Researcher: A methionine sits among charged residues on a helix of our target, an N-acetyltransferase from Actinomycetota, and a 73-residue minibinder is modelled against it.

The target sequence is: MTWPHVDPSAVPAPPRTDHFVLEPLRPEHAESDHVAWMSSIDHIRSTPGFGDGAWGPDSWPYEMSLDDNRRDLEMHWDEFQRGVAFAFTVLDPTDGDVIGCVYVDPDDGPLPEGDARGDVMVRSWTRASHAEIDGVLVDAVDRWLHDSWPVTQVRWPGRHRP

The starting binder is: MSEELRERLRELLAERAGVTDVEIVQVGDRWVVYNVSAEDAKAVKKAFPPRPSLGITQWGKKHLFPEDLRLLD

Predicted starting complex, target first:
């Protein structure tokens, strides 16, 4: 599938559970987001789809300042508003702190041997302290994409889902 | 002035990476370059390796550059 855009106003309401709430990733999340992933770099590099993924060994996560992180979030929010890529922060419902992130992107990059190209490519991470919710997050996001988005095939790099 | 810098960045992309068919958008104090293909994105990454402290980062087919293009030298 070519991903030209999805109307941002028609983006389906993201899942809520007792474990997490998803919201569009915005620059105002930068402080909590920075704490979450900076404390979890090794953990995220071990999460399927990160580290030595499709874009090489020098891909995120790597250390950066809060200001640099905020600038990346400005890009993500601009893309969301333009309907060309959609990043969602994963928040702890009890305190609003960032505990993960979900990236829904066009699946137009390099395709690893054995993978089938999707209509979208999705990756997600949880911060190290919340590793136990990773499976719940992946399952909820996968269902949401299949049930609510105008897509048929969803590719999770490194997670080998049907 | 912004248009002049955008065209200068387009020239640098052509000269150093051989990439010409890109969309360049200003977001805050950074430029975002959207490459047409993964092949083009690889060429840009090779010519401009990620250096987050200088505002040079990469996300798939998109590359971010500092507003101050002198930092690319």
């Amino acid at each position: 599938m070519t991903w030209p855009h999805v109307d941002p106003s028609a983006v389906p309401a993201p899942p809520r559970t007792d474990h997490f709430v998803l919201e569009p990733l915005r620059p105002e999340h930068a402080e909590s987001d920075h704490v979450a992933w900076m404390s979890s770099i090794d953990h995220i590099r071990s999460t399927p789809g990160f580290g030595d993924g499709a874009w090489g060994p020098d891909s995120w996560p790597y250390e950066m300042s809060l200001d640099d992180n905020r600038r990346d979030l400005e890009m993500h929010w601009d893309e969301f508003q333009r309907g060309v890529a959609f990043a969602f922060t994963v928040l702890d419902p009890t305190d609003g702190d960032v505990i993960g992130c979900v990236y829904v992107d066009p699946d137009d990059g390099p395709l690893p041997e054995g993978d089938a190209r999707g209509d979208v490519m999705v990756r997600s991470w949880t911060r190290a302290s919340h590793a136990e919710i990773d499976g719940v997050l992946v399952d909820a996001v996968d269902r949401w994409l299949h049930d609510s988005w105008p897509v048929t095939q969803v590719r999770w790099p490194g997670r080998h889902r049907p | 002035m912004s248009e002049e810098l955008r065209e200068r960045l387009r020239e640098l992309l052509a000269e150093r990476a051989g990439v010409t068919d890109v969309e360049i958008v200003q977001v805050g104090d950074r430029w975002v370059v959207y490459n047409v293909s993964a092949e083009d994105a690889k060429a840009v990454k090779k010519a401009f390796p990620p250096r987050p402290s200088l505002g040079i980062t990469q996300w798939g087919k998109k590359h971010l550059f500092p507003e101050d293009l002198r930092l690319l030298d």

Modeller: That is the target's Met75. Every structure and binding effect we discuss is a computed prediction, not a measurement. Each mutant is compared with the baseline, the best binder so far.

Researcher: The binder's Val32 rests on that methionine, and its Gln58 on target Trp55. If we changed valine 32 to proline and glutamine 58 to valine, would binding suffer?

Modeller: Yes, predicted binding suffers, and no reliable bound arrangement emerges. Proline may disrupt the second strand by removing a backbone hydrogen-bond donor, but the two mutations cannot be judged separately.

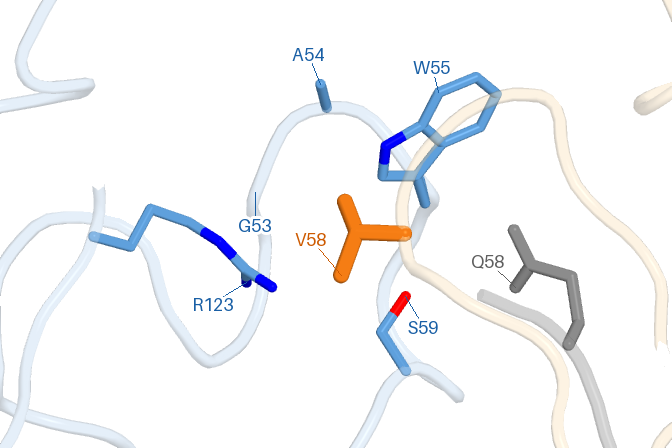
Glutamine 58 to valine, overlaid on the earlier pose near target Trp55 and Ser59, with the old side chain gray, the new one orange and target residues blue. Dashes in these pictures mark polar contacts in a single prediction; the text counts only contacts that most of the models share.

Researcher: Binder Tyr34 hydrogen-bonds to target Glu79, and binder Leu64 touches Met75. With tyrosine 34 to histidine and leucine 64 to tyrosine, would the complex be more or less stable?

Modeller: Less stable, by prediction, and its geometry is uncertain. Histidine might not reach Glu79, or tyrosine might crowd Met75.

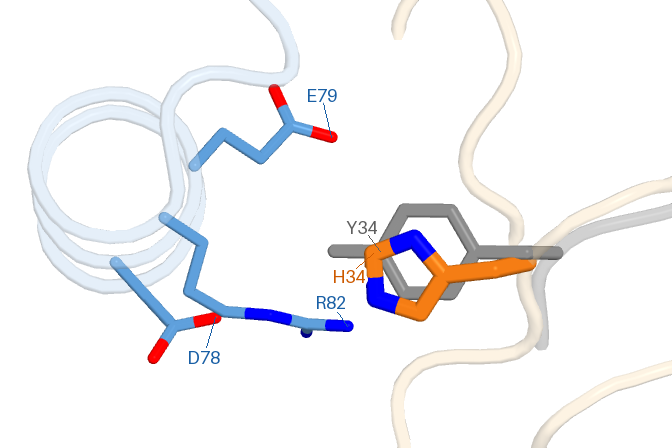
Tyrosine 34 to histidine, overlaid on the earlier pose beside target Asp78, Glu79 and Arg82.

Researcher: Binder His63, on the fourth strand, has no lasting target contact. How does histidine 63 to phenylalanine compare with the baseline in affinity?

Modeller: It is predicted to outperform the baseline by a wide margin, and is carried forward. Phenylalanine makes no lasting contact either, so the contacts don't explain the gain. It might stabilize the binder's own fold.

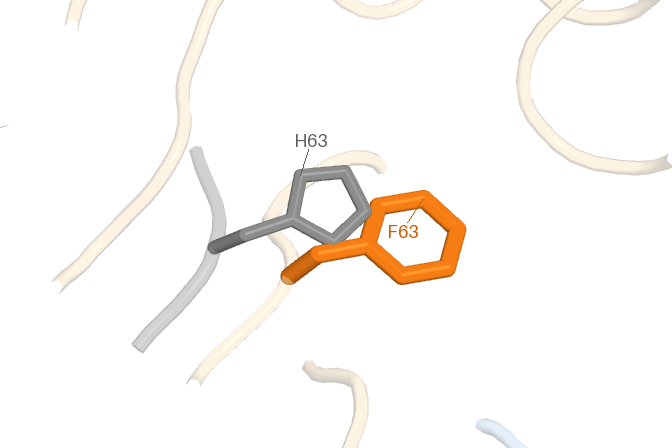
Histidine 63 to phenylalanine, with no target residue near enough to show.

Researcher: Binder Lys61, in a loop, touches target Trp55 and forms a salt bridge with Asp108. In what direction, if any, would lysine 61 to arginine move binding?

Modeller: Upward in the prediction, so arginine stays. It only grazes target Gly109 and Pro110, while binder Asp29 loses its salt bridge to target Arg71 and binder Pro50 moves from target Asp58 to Tyr62. These shifts offer no clear explanation.

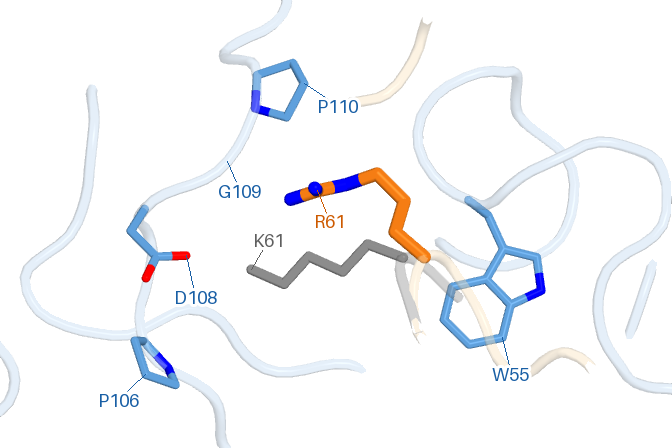
Lysine 61 to arginine, near target Trp55, Asp108, Gly109 and Pro110.

Researcher: Binder Val27, on the first strand, lies against target Glu74 and Asp78. Is binding worse or better with valine 27 to alanine?

Modeller: Much worse, as computed. Alanine reaches only Asp78, and binder Lys62 comes off Met75. Valine's branches probably help seat the strand against the helix, since even acidic side chains offer carbon atoms for packing.

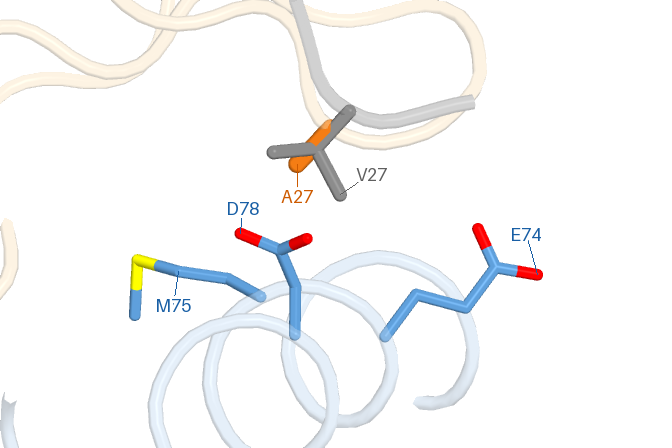
Valine 27 to alanine, beside target Glu74, Met75 and Asp78.

Researcher: Binder Gly28, in the adjoining loop, just brushes target Glu74. Would binding suffer with glycine 28 to leucine?

Modeller: Yes, it is expected to suffer. Leucine settles against Glu74, but binder Val27 loses that same contact. The larger side chain seems to displace its neighbour, and the loop may also miss glycine's flexibility.

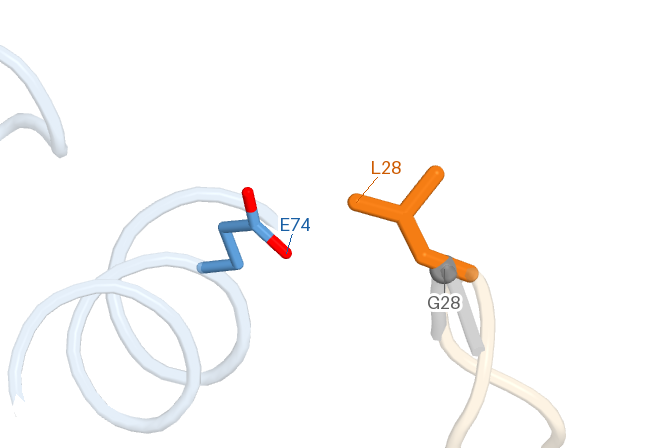
Glycine 28 to leucine, beside target Glu74.

Researcher: Binder Val32 touches Met75, while binder Gln58 now meets target Ser59 and makes backbone hydrogen bonds with Trp60 and Tyr62. Would valine 32 to alanine with glutamine 58 to methionine make the complex more or less stable?

Modeller: More stable in the model, and both join the baseline. Ala32 hardly reaches Met75, while Met58 keeps glutamine's contacts and adds target Asp58. Binder Trp59 gains a hydrogen bond to target Asp72, and binder Arg61 pairs with target Asp108. Flexible methionine may fit the target loop better, though neither mutation can take sole credit.

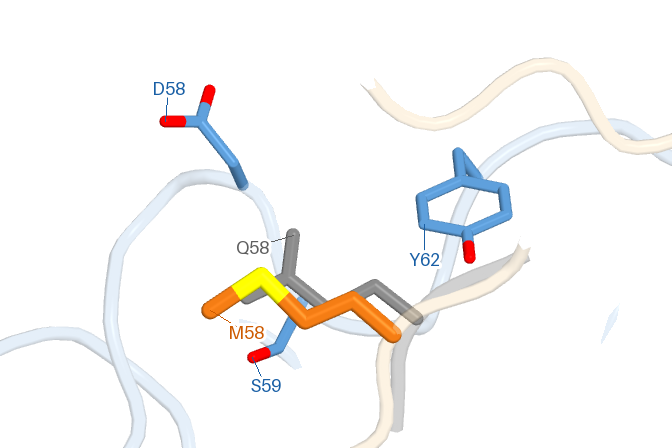
Glutamine 58 to methionine, against target Asp58, Ser59 and Tyr62.

Researcher: Binder Ser53, in a loop, lightly touches target Asp68. I would like to know how serine 53 to threonine compares in affinity.

Modeller: Its predicted affinity falls far short of the baseline. Threonine also just grazes Asp68, and binder Trp59 loses contact with target Asp72. The added methyl group might strain the loop, but the contacts don't explain so large a drop.

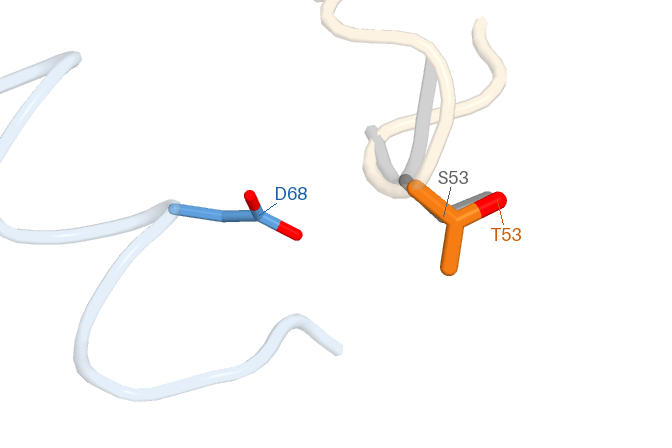
Serine 53 to threonine, near target Asp68.

Researcher: Binder Lys45, on the second helix, leans on target Asp58 and forms a salt bridge with it. Which way, if any, would lysine 45 to alanine move binding?

Modeller: Upward, by prediction, and alanine is kept. It still touches Asp58, and binder Pro52 gains target Asp68, although binder Trp59 loses target Asp72. Perhaps the salt bridge does not repay the cost of immobilizing lysine and stripping away its water.

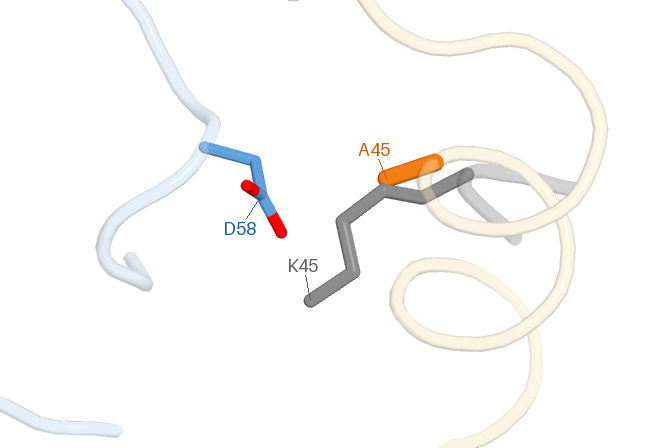
Lysine 45 to alanine, beside target Asp58.

Researcher: Binder Trp59, on the third strand, nestles among target Trp55, Trp60, His76 and Tyr103. Is binding worse or better with tryptophan 59 to methionine?

Modeller: Worse, as modelled. Methionine keeps Trp60 and Tyr103 but loses Trp55 and His76, and new hydrogen bonds from binder Tyr34 don't compensate. This aromatic pocket probably prefers a broad, flat ring.

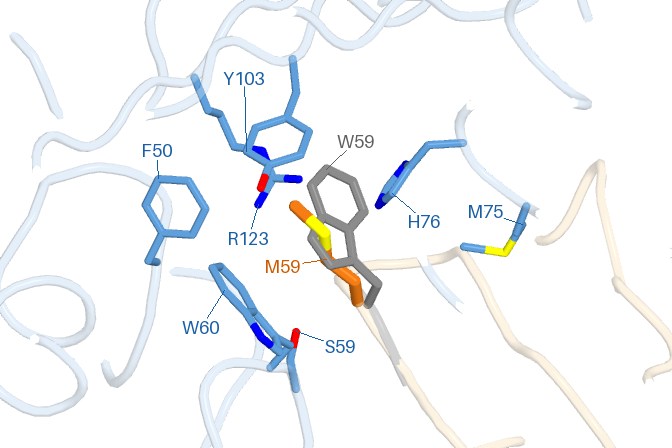
Tryptophan 59 to methionine, among target Trp60, Met75, His76 and Tyr103.

Researcher: If we changed tryptophan 59 to asparagine in that same pocket, would binding suffer?

Modeller: Yes, predicted binding suffers. Asparagine touches target Trp60 and hydrogen-bonds to target Arg123, but gives up the other aromatic partners. A polar bond apparently cannot replace tryptophan's surface.

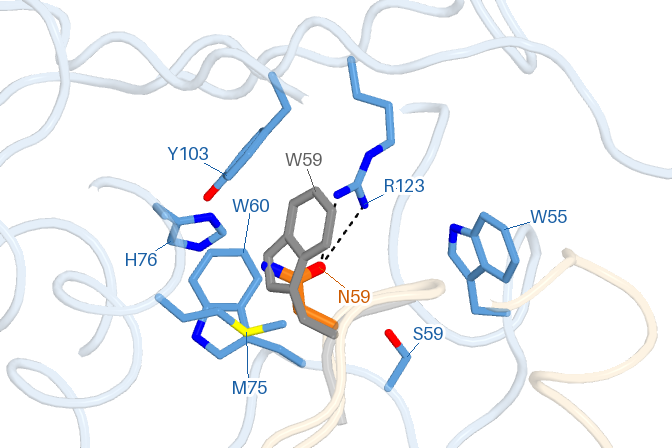
Tryptophan 59 to asparagine, among target Trp55, Trp60, Tyr103 and Arg123.

Researcher: Binder Gly60, in a loop, makes a backbone hydrogen bond to target Ser59. With glycine 60 to valine, would the complex be more or less stable?

Modeller: Far less stable, as computed. Valine has no lasting target contact, the binder shifts, and its Pro50 and Pro52 leave target Tyr62. The loop likely needs a backbone shape or a close approach that valine cannot manage.

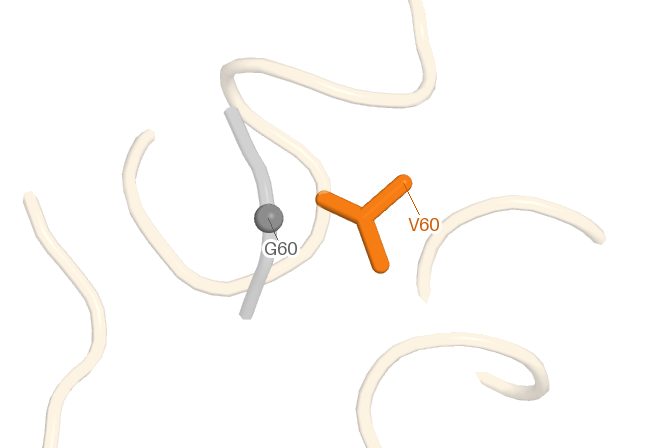
Glycine 60 to valine, with the old binder overlaid on the new pose and no target residue near enough to show.

Researcher: Binder Asp29 sits near the similarly charged target Glu74. Binder Lys62 touches Met75 and forms salt bridges with target Glu79 and Asp105. How does aspartate 29 to asparagine with lysine 62 to leucine compare in affinity?

Modeller: It is predicted to fall far below the baseline, with no dependable placement on the target. Removing the positive charge between two acidic residues is a plausible cause, but the mutation at 29 may contribute.

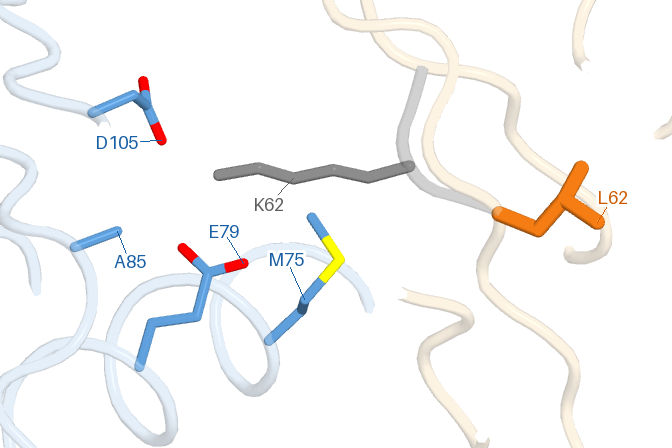
Lysine 62 to leucine, overlaid on the earlier pose near target Met75, Glu79 and Asp105.

Researcher: Binder Tyr34 hydrogen-bonds to target Glu79, and binder Leu64 now lies against target Asp72 and Met75. In what direction would tyrosine 34 to lysine with leucine 64 to alanine move binding?

Modeller: Sharply downward in the prediction. Lysine only skims target Glu79 and Val84, alanine keeps Met75 alone, and binder Lys62 loses Met75. Lost packing at either position could be responsible, and a positive charge near an acid does not guarantee a salt bridge.

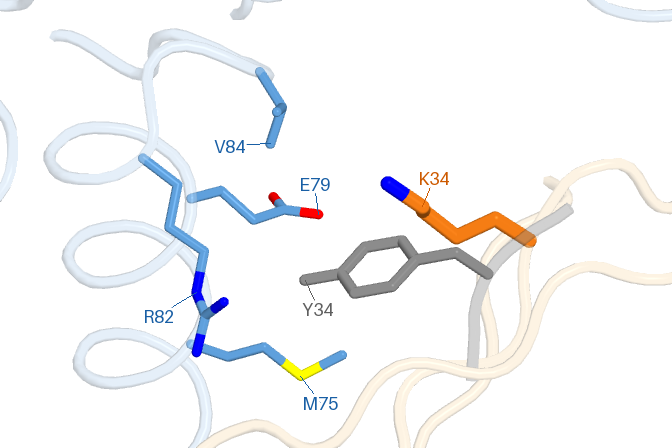
Tyrosine 34 to lysine, near target Met75, Glu79, Arg82 and Val84.

Researcher: Returning to the binder's loop residue Asp29, near target Glu74, is binding worse or better with aspartate 29 to tryptophan?

Modeller: Predicted binding is much worse, and the binder cannot be placed with confidence. Although the mutation removes a possible repulsion, the short loop may not accommodate so bulky a ring.

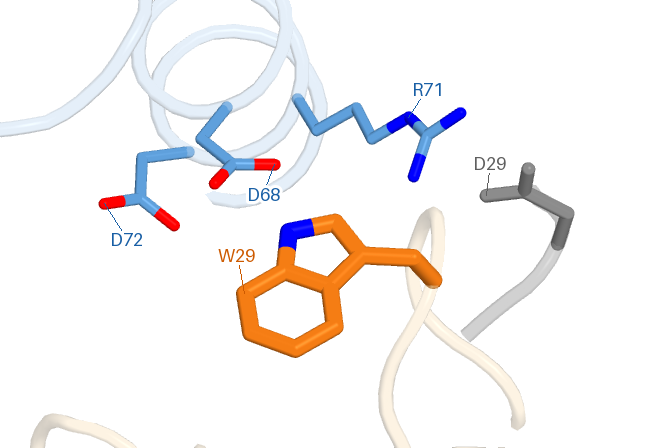
Aspartate 29 to tryptophan, overlaid on the earlier pose near target Asp68, Arg71 and Asp72.

Researcher: Binder Arg30 forms a salt bridge with target Asp72 and lies against target Arg71, hydrogen-bonding to its backbone. Would binding suffer with arginine 30 to isoleucine?

Modeller: No, it is expected to hold about steady, and the baseline keeps arginine. Isoleucine retains only the packing against Arg71. Relief from repulsion between the arginines may offset the lost polar bonds.

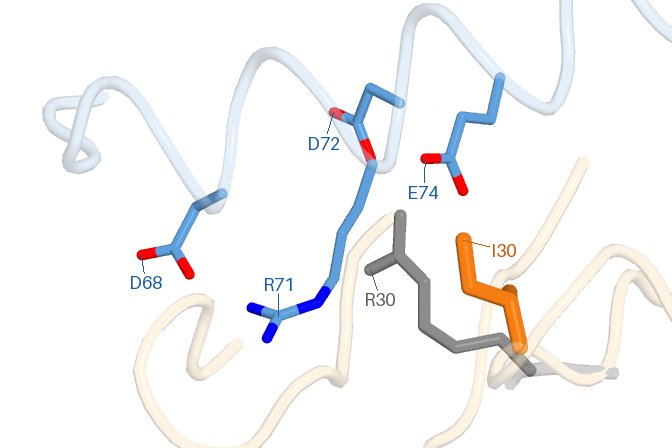
Arginine 30 to isoleucine, near target Asp68, Arg71, Asp72 and Glu74.

Researcher: Which design comes out best overall?

Modeller: The one combining valine 32 to alanine, lysine 45 to alanine, glutamine 58 to methionine, lysine 61 to arginine and histidine 63 to phenylalanine. It is predicted to bind far better than the start, with a confidently modelled interface.

Its sequence is: MSEELRERLRELLAERAGVTDVEIVQVGDRWAVYNVSAEDAKAVAKAFPPRPSLGITMWGRKFLFPEDLRLLD

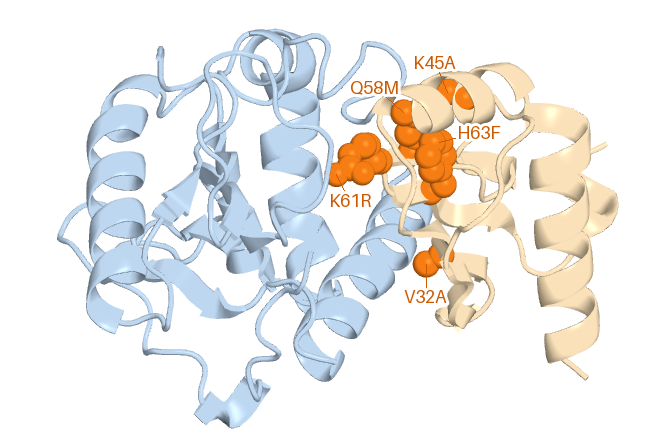
The final complex, with the target pale blue, the binder pale orange and side chains that differ from the start as orange spheres.

Researcher: What does this target want from a binder?

Modeller: The predictions favor tryptophan at binder position 59 for the aromatic pocket, flanked by Met58 and Gly60, which make backbone hydrogen bonds with the target loop. Along the target helix, they favor branched Val27 against Glu74 and Asp78. They also support keeping aromatic Tyr34, positive Lys62 and hydrophobic Leu64 around target Met75 and Glu79, though the evidence for these, as for Met58 and Ala32, comes from paired mutations.

Elsewhere in the binder, they favor small Ala45, Arg61 near target Asp108, and Phe63 despite its lack of steady target contact. Position 30 accepts arginine or isoleucine. They argue against shrinking the side chains at 27 or 59, and against adding bulk at loop positions 28, 29, 53 and 60.